# Designing a minibinder against ribosomal protein uL24

The target is large ribosomal subunit protein uL24 from Herpetosiphon aurantiacus.

Target sequence: MHVKKGDRVVVLSGREKGREGVIKLSLPKKERVVVENVNIVKKHVKPMGNRQGGILEVEAALHVSKVMLICPACGKPSRTGHRVNDEGKKVRVCKQCNADVA

Starting binder: GREERIRELTELVLELIRDQAEYIEDEEDLADVARYAASVVEEMMESEEEFEEVLNRAMAAYRAQ

Here is the predicted structure of the unmutated complex.
Amino acid sequence: MHVKKGDRVVVLSGREKGREGVIKLSLPKKERVVVENVNIVKKHVKPMGNRQGGILEVEAALHVSKVMLICPACGKPSRTGHRVNDEGKKVRVCKQCNADVA
Amino acid sequence: GREERIRELTELVLELIRDQAEYIEDEEDLADVARYAASVVEEMMESEEEFEEVLNRAMAAYRAQ
């Protein structure tokens, strides 16, 4: 996947288009991510012991094709390439500004 | 009581795991989803021991289906 946990992303389409957030959870095999404060659904929770129950708000996963990385160096939504850094590790590179993206 | 709350939290966490994907085959993905799901309801738990117990029970229940 082109994004990972900890990345700031923008939603490209749908009801949440234009919202930004940090990826809290990634599911690489399903190509889905959970983005903080994005795609919130409500679940009714039954009373538990002394607790009355209520409404639980949960960020639901969305497909990675719906998000794009916001480069931490230039602040712009960008696709990424790859290169090998001075430590021999493969890193993402912002295609807008050519800065490394960890 | 306590045991009943833990059982109900386990069922809720299991439901939240299923909501993120209908079928999770990858063990690393399951562990990640399960911890996320448990963290959503962490405020309903009284200790780290309850958190780990609910987490482990939900993962075991998921694997058994």
């Amino acid at each position: 996947m082109h994004v990972k946990k900890g990345d700031r992303v923008v939603v490209l389409s749908g009801r949440e288009k234009g919202r930004e957030g940090v990826i809290k959870l990634s599911l690489p095999k399903k190509e889905r991510v959970v983005v903080e404060n994005v795609n919130i659904v409500k679940k009714h929770v039954k009373p538990m012991g002394n607790r009355q129950g209520g409404i639980l708000e949960v960020e639901a996963a969305l497909h990675v094709s719906k998000v794009m990385l916001i480069c931490p160096a230039c602040g712009k939504p960008s696709r990424t390439g790859h290169r090998v850094n001075d430590e021999g590790k493969k890193v993402r590179v912002c295609k807008q500004c050519n800065a490394d993206v960890a | 009581g306590r045991e009943e709350r833990i059982r109900e939290l386990t069922e809720l966490v299991l439901e939240l795991i299923r909501d993120q994907a209908e079928y999770i085959e990858d063990e690393e993905d399951l562990a990640d989803v399960a911890r996320y799901a448990a963290s959503v309801v962490e405020e309903m738990m009284e200790s780290e021991e309850e958190f780990e117990e609910v987490l482990n029970r939900a993962m075991a229940a998921y694997r058994a289906q």

Every structure and binding outcome here is predicted by computation, and none has been measured.

## Helix 1 and its target contacts

The first mutant combines E8Q, Q20Y and D32N. In the starting binder, E8 rests on target M48, Q20 hydrogen-bonds to the backbone of target E59 and A61, and D32 grazes target L25 and S26. Predicted binding is stronger, and this becomes the parent, the design that new swaps build on. Q8 keeps M48, N32 stays marginal, and Y20 lies against target V34. Covering that nonpolar patch may help, though no swap is isolated.

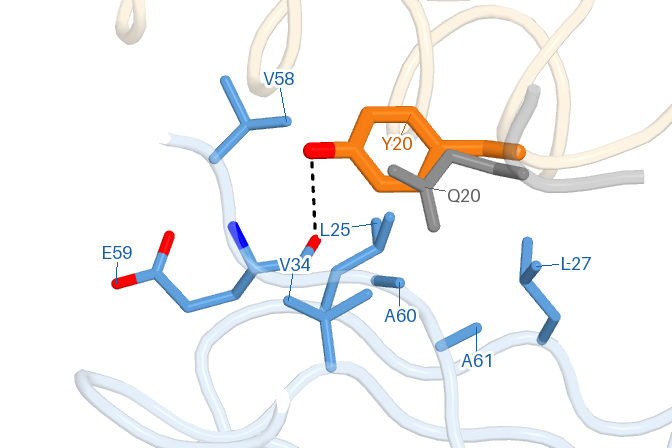
Q20Y near target V34, E59 and A61, with the old side chain gray, the new one orange and target residues blue. Each close-up shows one of several predicted models, with close polar atoms joined by dashes; the text counts only contacts that most of the models share.

Next come L9W, E15D and Y23F. L9 touches target M48, E15 forms a salt bridge with target K43, and Y23 makes a backbone hydrogen bond to target K30. The mutant ranks worse and is dropped. W9 and F23 preserve their contacts, but D15 loses the bridge, probably because aspartate is shorter. Binder E43 and M44 also let go of target R51.

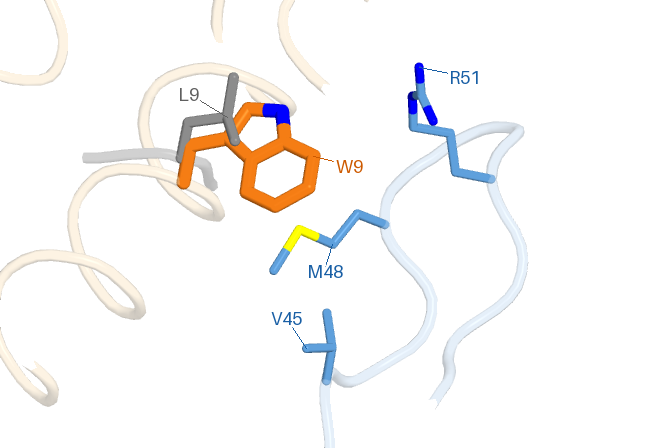
L9W beside target V45, M48 and R51.

R5Y changes a residue with no steady hold on the target. Predicted affinity is essentially unchanged, so the parent stays. Y5 does reach target M48 and R51, but extra contact with this exposed loop seems worth little.

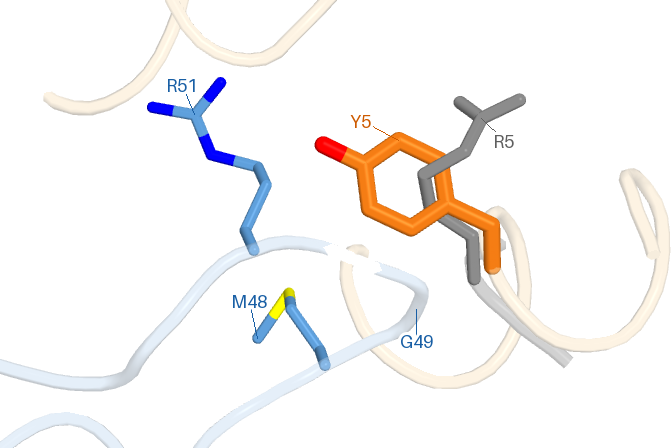
R5Y near target M48, G49 and R51.

## Position 20 and the turn into helix 2

Y20I removes the ring lying on target V34. This mutant is a better predicted binder and becomes the parent. I20 contacts target V58, and its main chain hydrogen-bonds to that of target A61. Binder L12 and V41 gain target L56, and binder D29 regains target L27. The smaller side chain may let the helices settle closer.

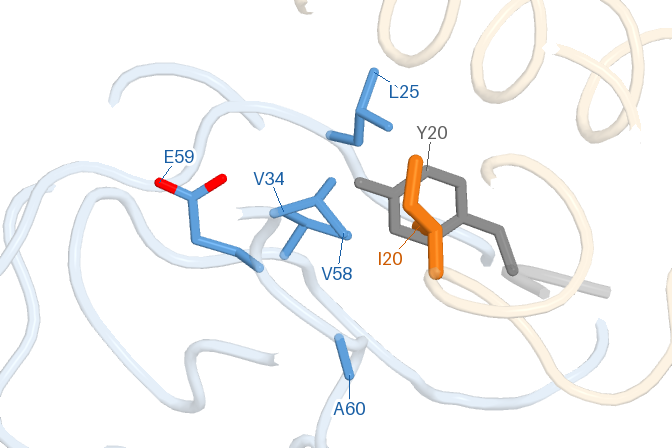
Y20I among target V34, V58 and E59.

A21L, D29K and E43D follow. A21 skims target L27, D29 leans on it, and binder E43 has a backbone hydrogen bond to target R51. Predicted binding is far weaker, with no reliable placement of the binder, and the swaps are discarded. A lysine at 29 could be repelled by target K29 and K30, but that is conjecture.

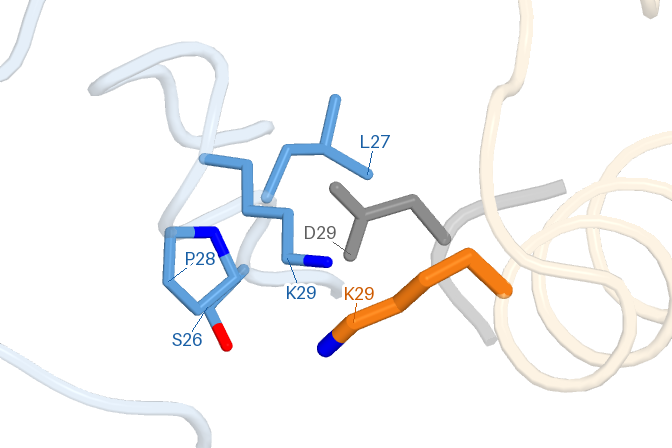
D29K beside target L27, P28 and K29.

I20V, A21S and E25D alter the I20 contact with target V58, the slight A21 contact with target L27, and the E25 salt bridge to target K30. The result is a poorer predicted binder and is set aside. V20 keeps the backbone bond but loses V58, D25 loses the bridge, and S21 only brushes the target. Shortened reach at 20 and 25 is a plausible cause.

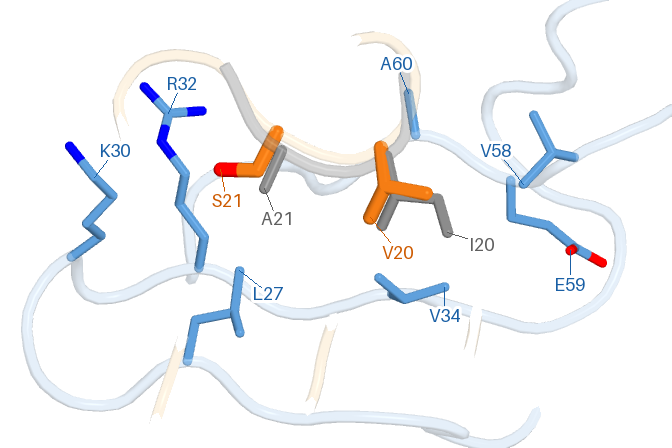
I20V and A21S with target L27, K30, R32 and V58.

A21L returns, now with L9I and F51K. A21 hardly meets target L27, L9 sits on target M48, and F51, in helix 3, has no steady target contact. Predicted affinity is higher, and all three swaps enter the parent. L21 reaches target K30, whose long aliphatic stem suits a leucine. I9 retains M48, and K51 stays off the interface. Credit cannot be divided, but leucine at 21 is evidently tolerated.

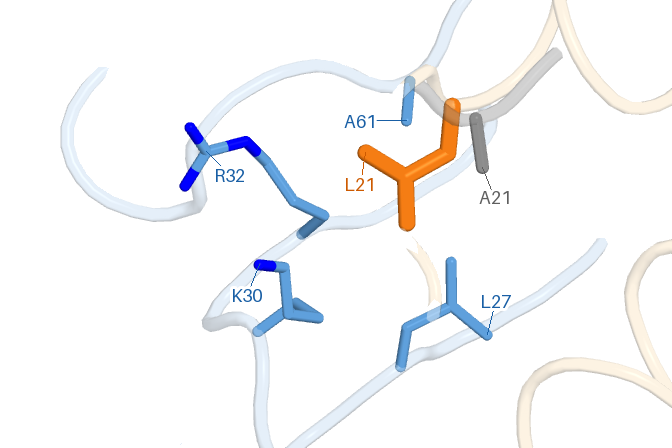
A21L facing target L27, K30 and R32.

## Helix 2 and the target's strands

A37L enlarges an alanine that has no consistent target contact. It ranks far worse and is not kept. L37 just grazes target V58, while helix 1 rearranges: binder L12 leaves target L56, D19 leaves target V41, and E22 finds a salt bridge to target R32. The leucine probably crowds the binder's own helices and distorts their binding face.

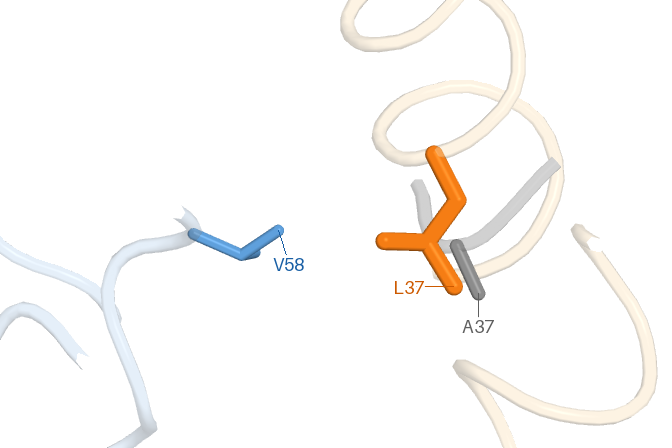
A37L next to target V58.

The next mutant carries D26E, N32W and M44E. D26 pairs with target K29, N32 touches target L25, and M44 lies against target M48. Predicted affinity is much lower, no convincing complex forms, and the parent stands. Tryptophan may be too bulky at 32, or glutamate a poor partner for methionine.

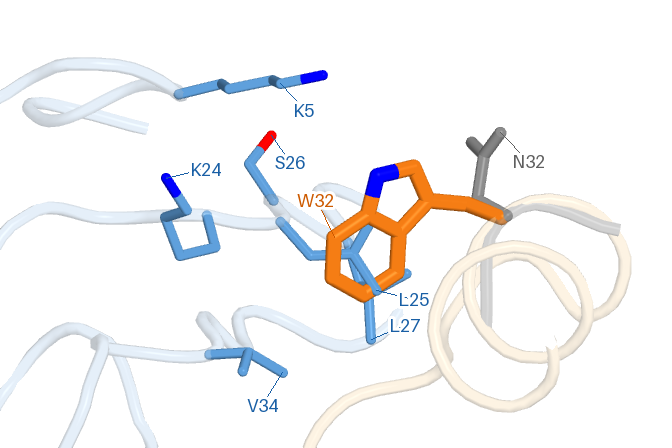
N32W, laid onto the parent's pose, near target K24, L25 and L27.

D29G, Y36W and E43Y come together. D29 rests on target L27, and binder E43 skims target R51. Y36 contacts target K24, V34 and E59, hydrogen-bonding to the last. This is a far poorer predicted binder, with no dependable pose, and it is dropped. Glycine could weaken helix 2, and the larger ring might not fit at 36.

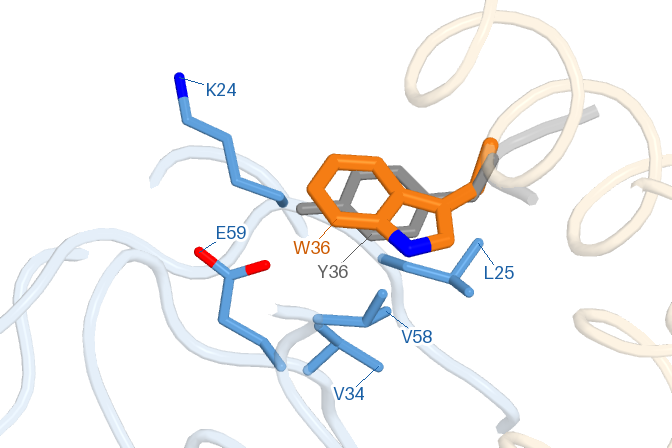
Y36W over target K24, V34 and E59.

## Both helices across the sheet

L16Y, D19N and N32F replace a leucine lying on target K43 and V58, an aspartate that touches target V41 and pairs with K43, and an asparagine against target L25. Predicted binding is much weaker and the pose is uncertain, so none is retained. Asparagine cannot form the salt bridge, and the added rings may compound that loss.

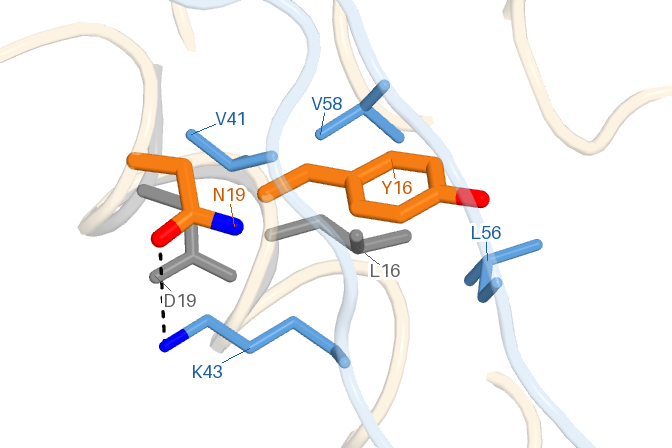
D19N and L16Y near target V41, K43 and V58.

Q8W, E15Y and Y36M affect the Q8 contact with target M48, the E15 bridge to target K43, and the Y36 ring on target K24, V34 and E59. The mutant ranks far worse, cannot be placed with confidence, and is discarded. Removing both an acid and a flat ring may cost too much, though the effects cannot be separated.

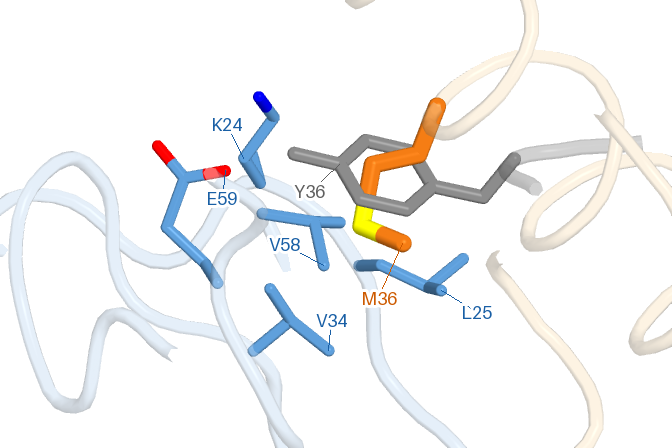
Y36M over target K24, V34 and E59.

Y23R, D29E and N32Y change residues that meet target K30 (through a backbone hydrogen bond), L27 and L25, respectively. Predicted affinity is far lower, leaving the parent in place. R23 scarcely reaches K30, E29 shifts to target K29 and K30, and Y32 spans L25 and L27. Binder L16 loses target K43, and L21 loses K30. An arginine beside this basic patch may outweigh the new contacts.

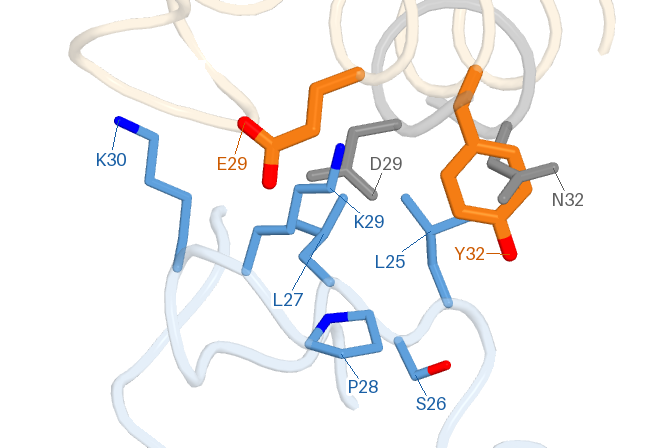
D29E and N32Y along target L25, L27, K29 and K30.

Y36F alone removes the hydroxyl from the ring that contacts target K24 and V34 and hydrogen-bonds to target E59. It ranks about level with the parent and is not adopted. F36 lies on target L25 and V34 without the hydrogen bond, suggesting that the hydroxyl is dispensable when the ring has nonpolar surface to cover.

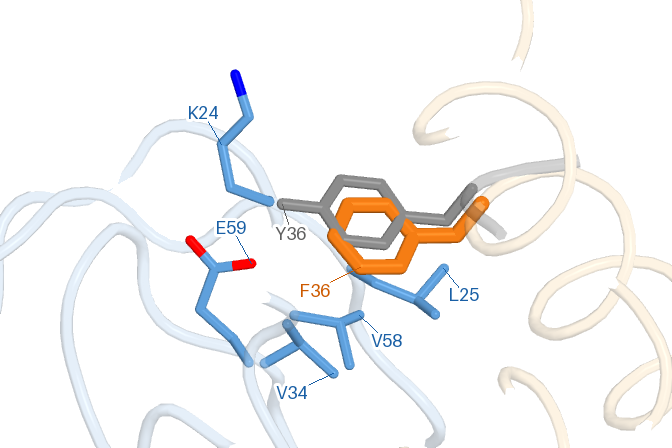
Y36F among target L25, V34 and E59.

With L16P, I20T and E43S, the residues replaced are L16 on target K43 and V58, I20 on target V58 and A61, and binder E43 at the fringe of target R51. Predicted binding is far weaker, with no trustworthy pose, and the mutant is dropped. Proline likely disrupts helix 1, and threonine offers V58 less nonpolar surface.

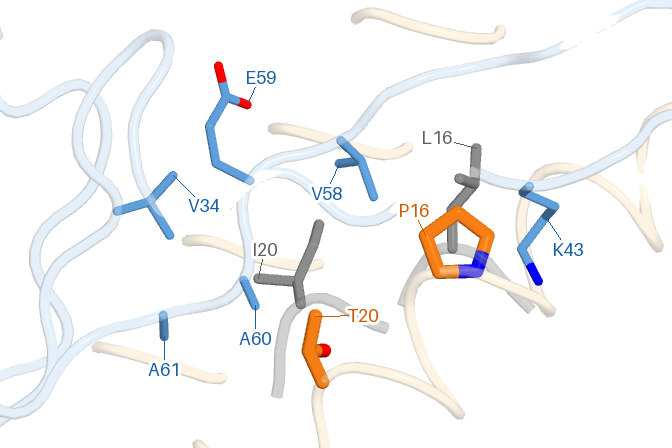
I20T and L16P, laid onto the parent's pose, near target K43, V58 and A61.

Q8L, L16Y and L21I modify the contacts of Q8 with target M48, L16 with target K43 and V58, and L21 with target K30. The mutant is a poorer predicted binder and is not carried forward. L8 keeps M48, and I21 touches target L27, K30 and R32. Y16 keeps V58 and hydrogen-bonds to the backbone of target E59, but leaves K43. Binder L12 also loses target L56, so the ring may be displacing helix 1.

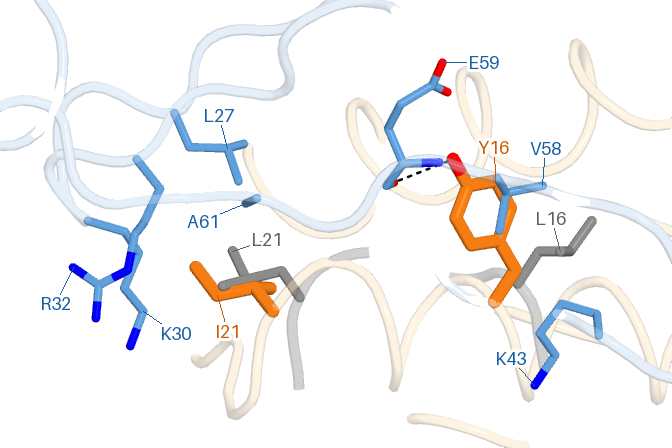
L21I and L16Y with target L27, K30, K43, V58 and E59.

I20Y, Y36F and A38S are then combined. I20 holds target V58 and the A61 backbone, Y36 meets target K24, V34 and E59, and A38 has no steady target contact. Predicted binding is stronger, making this the parent. Y20 covers V34 and hydrogen-bonds to the E59 backbone, while F36 spreads across target K24, L25, V34 and V58. Binder Y23 settles onto target L27 and K30, and S38 stays clear. Isoleucine outranked tyrosine at 20 alongside Y36, and Y36F alone was neutral, so the two rings may fit as a pair. S38 and the earlier swaps could also contribute.

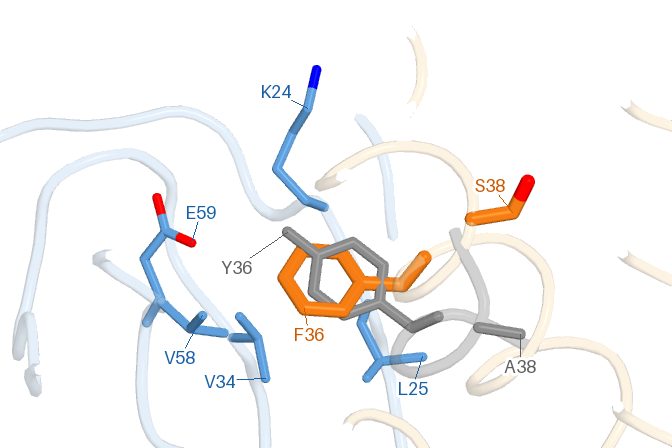
Y36F and A38S with target K24, L25, V34 and V58.

E15D, Y23E and E28D are made on that parent. E15 now only brushes target K43, Y23 nestles among target L27, K30, R32 and A61, and E28 pairs with target K29. The mutant ranks far worse and is discarded. D15 remains marginal, E23 and D28 have no steady contact, and binder D29 loses its bridge to K29. Even near basic residues, an acid apparently cannot replace the ring at 23, although the shorter D28 may share the blame.

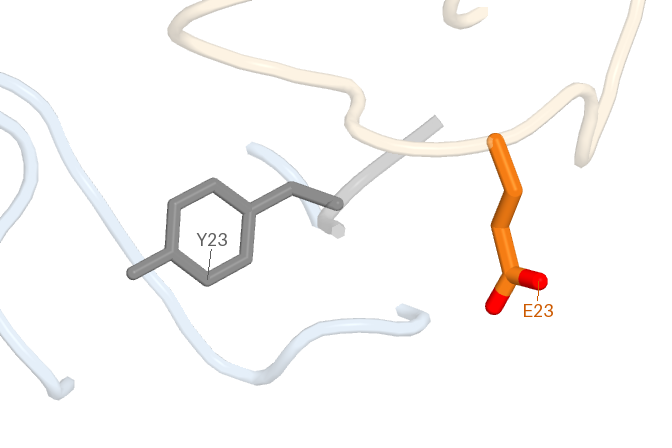
Y23E, with the parent laid onto the mutant's pose and no target residue close enough to draw.

## The interface as a whole

The best design is the mutant that brought in I20Y, Y36F and A38S. Relative to the start, it carries E8Q, L9I, Q20Y, A21L, D32N, Y36F, A38S and F51K. It is a far better predicted binder, with a confidently modelled interface.

Final binder: GREERIRQITELVLELIRDYLEYIEDEEDLANVARFASSVVEEMMESEEEKEEVLNRAMAAYRAQ

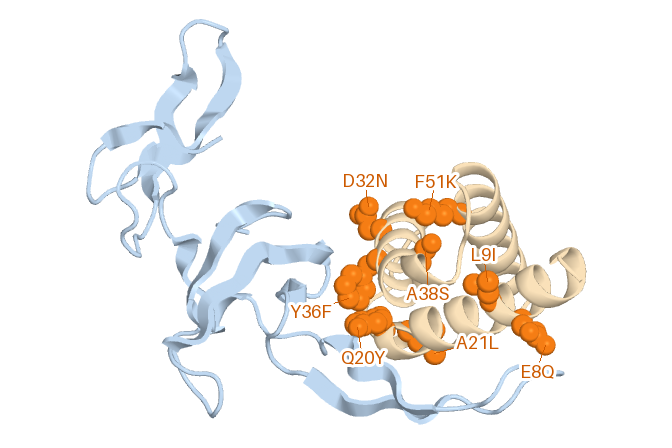
The final complex, target pale blue and binder pale orange, with side chains that differ from the start as orange spheres.

The predictions favor a binder that covers the target's nonpolar strand surface. Binder L12 and L16 supply aliphatic contacts along target V45, M48, L56 and V58, and V33 meets target L25 and L27. Phenylalanine or tyrosine suits position 36, over target V34. Position 20 takes isoleucine with Y36, or tyrosine with F36 in the best design. A ring at 23 fits among target L27, K30, R32 and A61.

Around that core, the predictions favor acids facing the target's lysines: binder D19 for target K43, E25 for K30, and D26, E28 and D29 for K29. Q8 and M44 border the target's M48 and R51 loop, where an added ring brings no predicted gain.

The clearest thing to avoid is bulk at binder position 37. On weaker evidence from combined swaps, the predictions also disfavor tyrosine or proline at 16, aromatics at 32, tryptophan or methionine at 36, positive charge at 23 or 29, an acid at 23, and shortening or neutralizing the acids that reach the target's lysines.